User: A loop arginine stands out at the site where this nanobody meets its target, a tautomerase enzyme.

Target: MPYLQLDVNGHYSSDDKRRLATKMSETYAEMMSVDIRRISVAVRELGDGGVWRIIEAGTEPVPVSVMMLDIRQGRPAELRMAVAKALCAHVIEILGLREDRLNVEFTQHSGDEMYHPTLGGYSPEWRPDEVSGKAE

Starting nanobody: EVQLLESGGGEVQPGGSLRLSCAASGFAVSDYNMSWYRQAPGKQREWVSVIIESGQTVYAESVKGRFTISRDNAKNTLYLQMSSLRAEDTAVYYCAREHPDSIWLGSLSWGQGTLVTVKP

Modelled complex:
Amino acid sequence: MPYLQLDVNGHYSSDDKRRLATKMSETYAEMMSVDIRRISVAVRELGDGGVWRIIEAGTEPVPVSVMMLDIRQGRPAELRMAVAKALCAHVIEILGLREDRLNVEFTQHSGDEMYHPTLGGYSPEWRPDEVSGKAE
Amino acid sequence: EVQLLESGGGEVQPGGSLRLSCAASGFAVSDYNMSWYRQAPGKQREWVSVIIESGQTVYAESVKGRFTISRDNAKNTLYLQMSSLRAEDTAVYYCAREHPDSIWLGSLSWGQGTLVTVKP
Repeated sequence: MPYLQLDVNGHYSSDDKRRLATKMSETYAEMMSVDIRRISVAVRELGDGGVWRIIEAGTEPVPVSVMMLDIRQGRPAELRMAVAKALCAHVIEILGLREDRLNVEFTQHSGDEMYHPTLGGYSPEWRPDEVSGKAE
Repeated sequence: EVQLLESGGGEVQPGGSLRLSCAASGFAVSDYNMSWYRQAPGKQREWVSVIIESGQTVYAESVKGRFTISRDNAKNTLYLQMSSLRAEDTAVYYCAREHPDSIWLGSLSWGQGTLVTVKP
């Protein structure tokens, strides 16, 4: 099940975060062909000094935001980049973040690396012959 | 009953063009993300392109700028326009319907494929 995590230094209204979660879920579900009910969106407000990046070598780090997308393997890299771009656009529009201060990281896992209370350890769609996460 | 039937493959010279077609039945192509994959002899099947339900298109880097995916909803048909073909494009080309909640290759609905041969 996709887990879409956004780490930010700021604080945002519950309405803005709910609207963002809606837009991220809708976009991800459409582009990745996923049932929207399987998507979780987390907005982690880490506070001042929560997330840093050195933008240019030899300079002090600056505050940034990071999106972590933990997804089922098998999506092509180009599609993953298109989704990341679309999700970043929602974050910039709704939260007012700087595009040059927002980046995305992916993690991928097979269907046997999840737990459902009723299924006892993996996705019902998982098969032992599931290949690793590249389009081939 | 879901069916996908590819056509339009053949032999071409390097730099040539082909248009592949995928006739769909049992579902509307406009209701799904529709994709092309290809498989060269002795290699794993690789993703080529997708058209999203909204009409947005995404391409593998190896074909970007040379291939165009499209659909005709009235004919219920998916297309792949290929141009500037190279020897590395030689493969059996498959159209696929993507399923919600499943992205591994064995869970897609596939056609039988159409062979494209680019002569060296």

How do they fit together?

Expert: That arginine is target R75, and binder I103 in CDR3 rests against it. Binder N33 hydrogen-bonds to the backbone of target E30 and M31, while binder W47 and V58 lie against the region around target E78. Numbering is sequential along each chain, not by an antibody scheme. All structures and changes in binding here are computed, not measured. Each variant builds on the incumbent, the best design so far, and is compared with it.

User: Evaluate Y59→N with S102→K: better binder, worse binder, or equivalent?

Expert: A far worse binder, by prediction. Binder Y59 and S102 only graze target E78 and R75, respectively. The variant has no reliable pose, and those light contacts do not explain the loss.

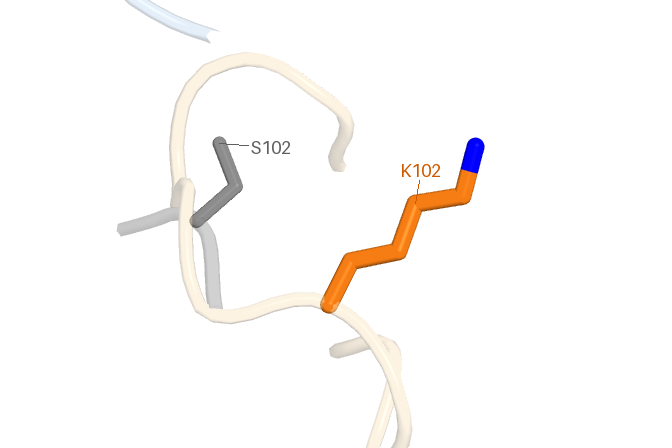
S102→K, with the old side chain gray and the new one orange; target residues, blue in close-ups, are too distant to appear. Each close-up shows one of several predicted models, with close polar atoms joined by dashes; the discussion ignores those that don't recur across predictions.

User: For E98→N with D101→Q, indicate the direction of any change in binding.

Expert: Sharply downward in the prediction. Binder E98 brushes target S33, while binder D101 forms a salt bridge with target R38 despite the like charge of target D35 nearby. The variant cannot be placed confidently, but neutral glutamine presumably forfeits that bridge.

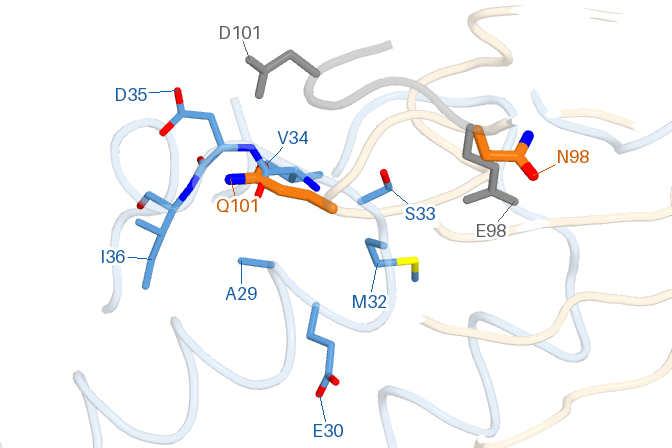
D101→Q and E98→N beside target S33, V34 and D35.

User: Do N33→R and S54→F push affinity up or down?

Expert: Predicted affinity goes far down, with no dependable pose. Binder N33 bonds to the target backbone, and binder S54 in CDR2 hydrogen-bonds to target E30. Bulky replacements may not fit these close polar contacts.

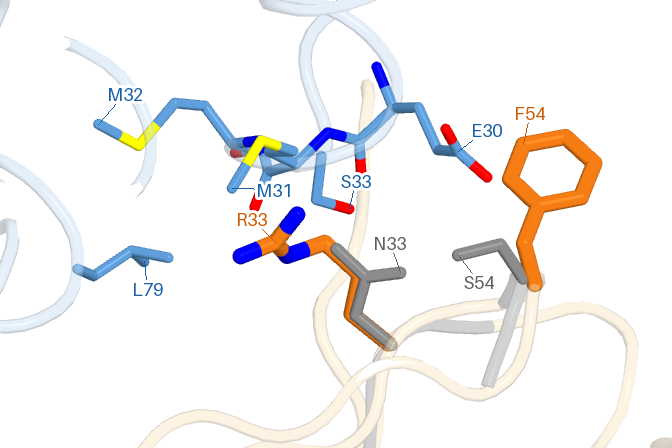
N33→R and S54→F near target E30, M31 and L79.

User: In what direction, if any, would E98→D with S102→F move binding?

Expert: Downward, as modelled. The original residues only skim target S33 and R75, and the variant's placement is uncertain, so the cause is unclear.

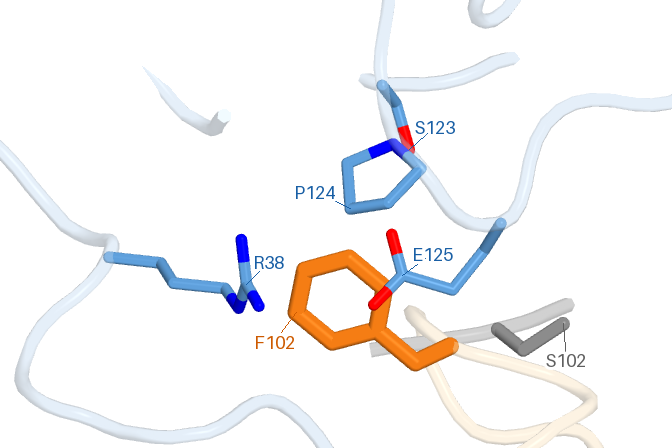
S102→F with target R38, S123 and E125.

User: In which direction do N33→M and H99→N push binding?

Expert: Steeply downward in the model, leaving no trustworthy pose. Binder H99 hardly meets target S33. Methionine lacks the amide of binder N33, so lost bonds to the target backbone are a plausible cause, though neither substitution is isolated.

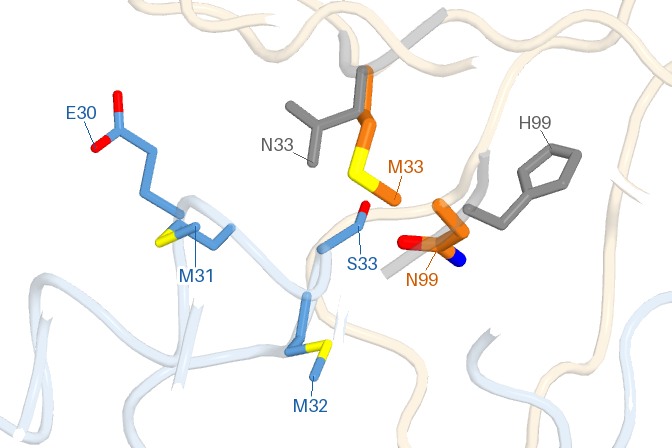
N33→M and H99→N beside target E30, M31 and S33.

User: Should D101→F with W104→E be considered a gain-of-binding variant?

Expert: No, it is predicted to lose heavily, and its pose is unresolved. Phenylalanine cannot keep the salt bridge to target R38. Binder W104 lies against target R127 and E130, where glutamate would offer less surface and might be repelled by E130.

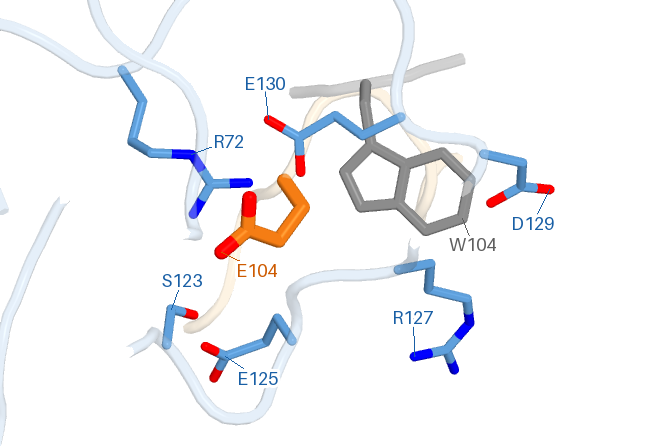
W104→E among target R72, R127 and E130.

User: Evaluate E98→A with D101→H: better, worse, or equivalent?

Expert: Much worse, as computed, with no credible pose. Alanine shortens a side chain that brushes target S33, and histidine removes the charge paired with target R38. Every D101 replacement fares badly, which suggests the acid matters, although each has a companion substitution.

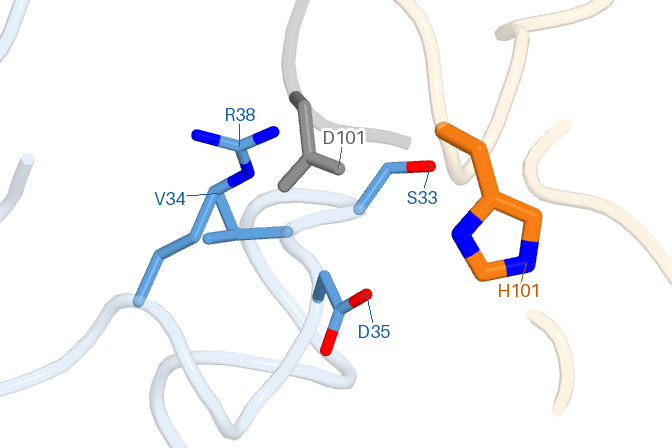
D101→H near target D35 and R38.

User: For E53→R with G106→V, which way does binding change?

Expert: Upward: predicted binding improves, and this becomes the incumbent. Binder position 53 grazes target E30 either way. Binder G106 has no steady partner, whereas valine nestles against target S33 and R75, possibly filling unused space.

The pose shifts too. Binder E98 gains a hydrogen bond to target S33, and binder L105 meets target R72. Binder I103 leaves target R75, and binder D101 leaves target R38 and D35 for a spot near the like-charged target E125. The R38 bridge thus seems dispensable in this pose.

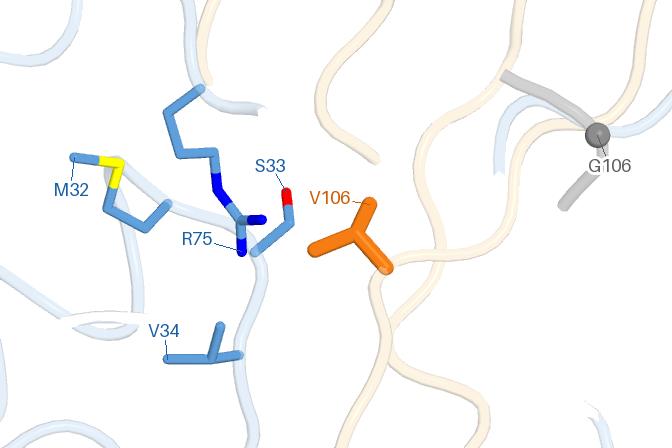
G106→V with target M32, S33, V34 and R75.

User: Would you say S102→P and W104→Y push affinity up or down?

Expert: Up, by prediction, and both carry forward. In the incumbent, binder S102 has no stable contact and binder W104 rests on target M1, M114 and H116. With another shift in pose, proline's backbone hydrogen-bonds to target R38 and G121, and tyrosine settles against target E130.

Binder E98 gains a salt bridge to target R75, and binder P100 and L108 reach target D35 and G133, while binder L105 leaves target E125 and W126. Proline may stiffen CDR3 in a useful shape, but its share cannot be separated from tyrosine's.

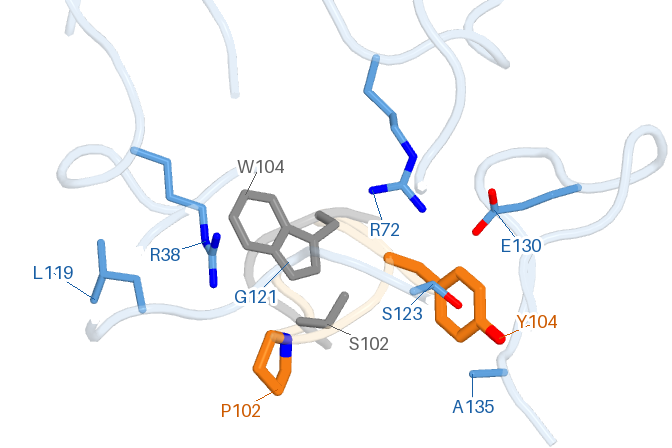
W104→Y and S102→P among target R38, G121 and E130.

User: In what direction, if any, would L105→D with V106→Q move binding?

Expert: Upward in the model, giving a new incumbent. Binder L105 leans on target R38, R72 and M114; aspartate keeps the R72 contact and forms a salt bridge with target R75, which binder E98 gives up. Glutamine retains valine's packing against target S33 and R75, adding hydrogen bonds to target S132 and the backbones of target M32 and K134.

Binder L108 trades target G133 for a backbone bond to target E136, and binder W110 leaves target K134. Polar side chains seem to suit this arginine-lined patch.

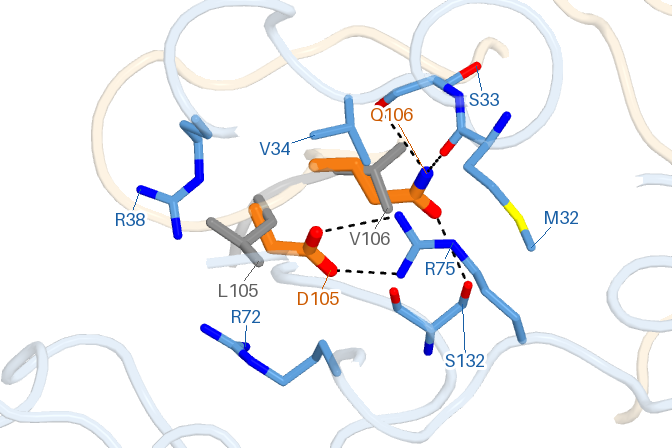
L105→D and V106→Q with target M32, R72, R75 and S132.

User: In which direction do D105→Q and Q106→D push binding?

Expert: Far downward, by prediction, with no reliable pose. The swap preserves net charge, so placement probably matters: binder position 105 loses the acid facing target R75, and the shorter aspartate at 106 cannot donate a side-chain hydrogen bond to the backbone of target M32.

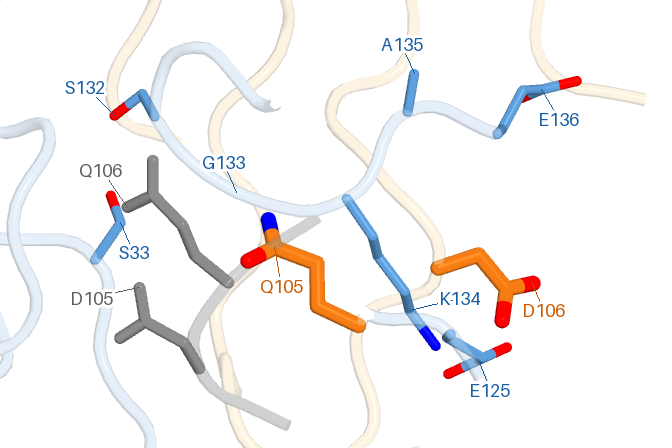
D105→Q and Q106→D near target S33, S132 and K134.

User: Should V58→R with Q106→M count as a gain-of-binding variant?

Expert: No, computed binding falls greatly, and the pose is uncertain. Binder V58 fits against target E78, L79 and A82, a helical surface that arginine may crowd. Methionine roughly matches glutamine's length but lacks its hydrogen-bonding amide. Either change could be responsible.

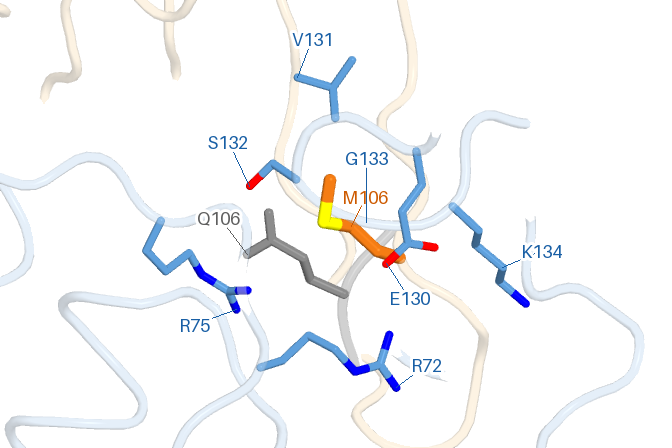
Q106→M beside target R75, S132 and K134.

User: Evaluate Y59→R with S107→E: better, worse, or equivalent?

Expert: Far worse in the prediction. Binder position 59 skims target E78 before and after. Binder S107 rests against target K134, but glutamate finds no lasting partner despite its complementary charge, and binder L108 loses its backbone bond to target E136. The substitutions may loosen this stretch of CDR3.

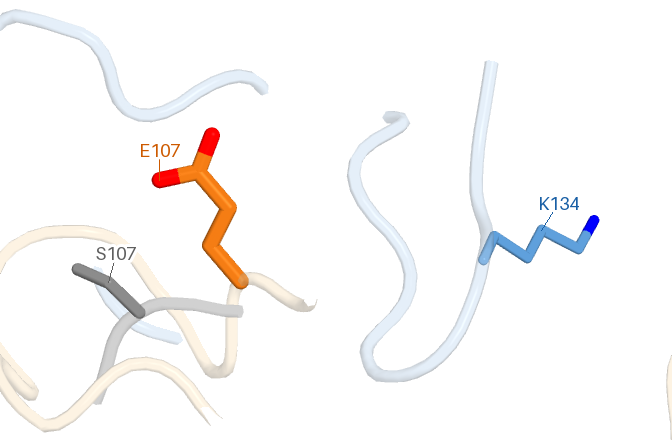
S107→E beside target K134.

User: For N33→S with L108→N, indicate the direction of any change.

Expert: Strongly downward, as modelled, without a dependable pose. Binder N33 now bonds to target S33 as well as E30 and M31, and serine may be too short to reach. Binder L108 lies on target S132 and pairs its backbone with target K134 and E136, an arrangement asparagine might unsettle.

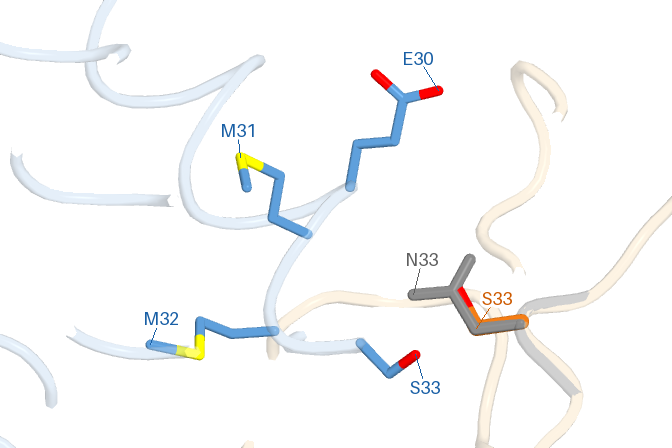
N33→S near target E30, M31 and S33.

User: Do Q56→F and I103→Y push affinity up or down?

Expert: Down, according to the prediction. Binder Q56 only brushes target M31 and A82, whereas phenylalanine packs against both. Tyrosine meets target L119 but lacks binder I103's backbone hydrogen bond to target R38. The added packing may not repay that loss.

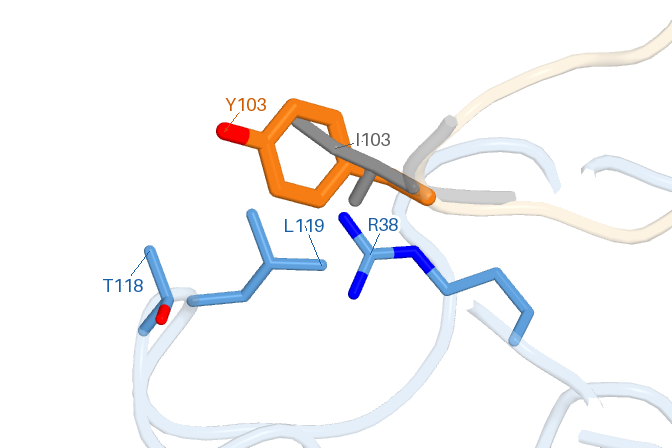
I103→Y with target R38, T118 and L119.

User: In what direction, if any, would E98→Y with S107→Q move binding?

Expert: A long way downward, as computed. Tyrosine touches target S33 without glutamate's hydrogen bond, and glutamine loses serine's contact with target K134. Both longer replacements at binder position 107 lose that contact, suggesting that a small residue fits best.

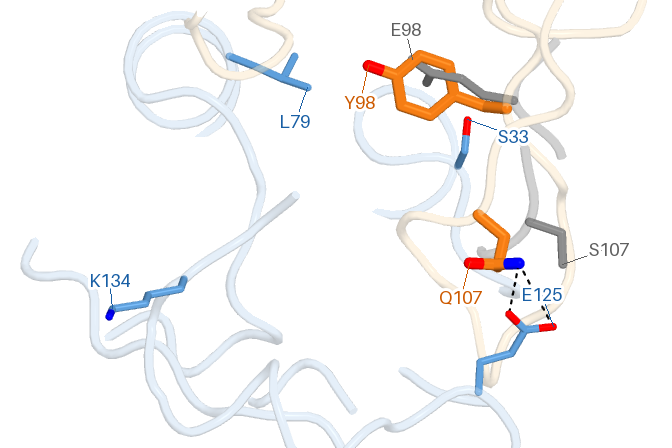
S107→Q and E98→Y with target S33, L79, E125 and K134.

User: Which design ranks highest, and what does this target want?

Expert: The incumbent carrying E53→R, S102→P, W104→Y, L105→D and G106→Q (by way of valine) is predicted to bind far better than the start, with a confidently modelled interface.

Its sequence: EVQLLESGGGEVQPGGSLRLSCAASGFAVSDYNMSWYRQAPGKQREWVSVIIRSGQTVYAESVKGRFTISRDNAKNTLYLQMSSLRAEDTAVYYCAREHPDPIYDQSLSWGQGTLVTVKP

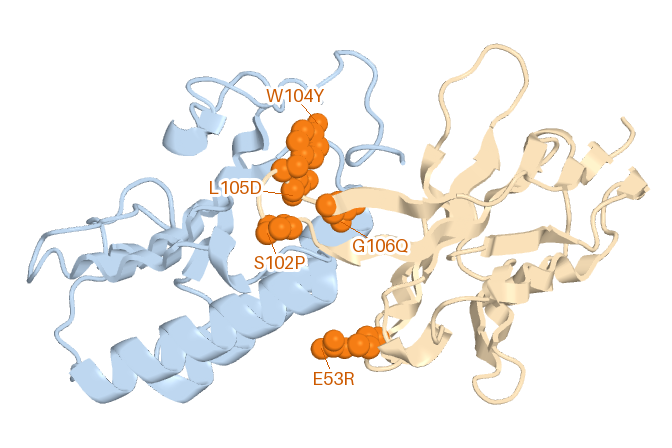
The whole complex, with the target pale blue, the binder pale orange and side chains that differ from the start as orange spheres.

The predictions favor a CDR3 with precisely placed polar groups: an acid at binder 105 for target R75, glutamine at 106 linking target M32 and S132, and tyrosine at 104 hydrogen-bonding to target R72 and E130. Binder E98 bonds to target S33, and binder D101 now pairs with target K134. Proline at binder 102, a small residue at 107 and the backbone bonds of binder I103 and L108 appear to support the loop.

Elsewhere they favor keeping binder N33 against the target backbone, binder I52 on target E30 and M31, and hydrophobic binder W47 and V58 around target E78. They disfavor swapping the residues at binder 105 and 106, lengthening 107, or trading hydrogen bonds for bulk. Because the substitutions come in pairs, each single-position preference remains an inference.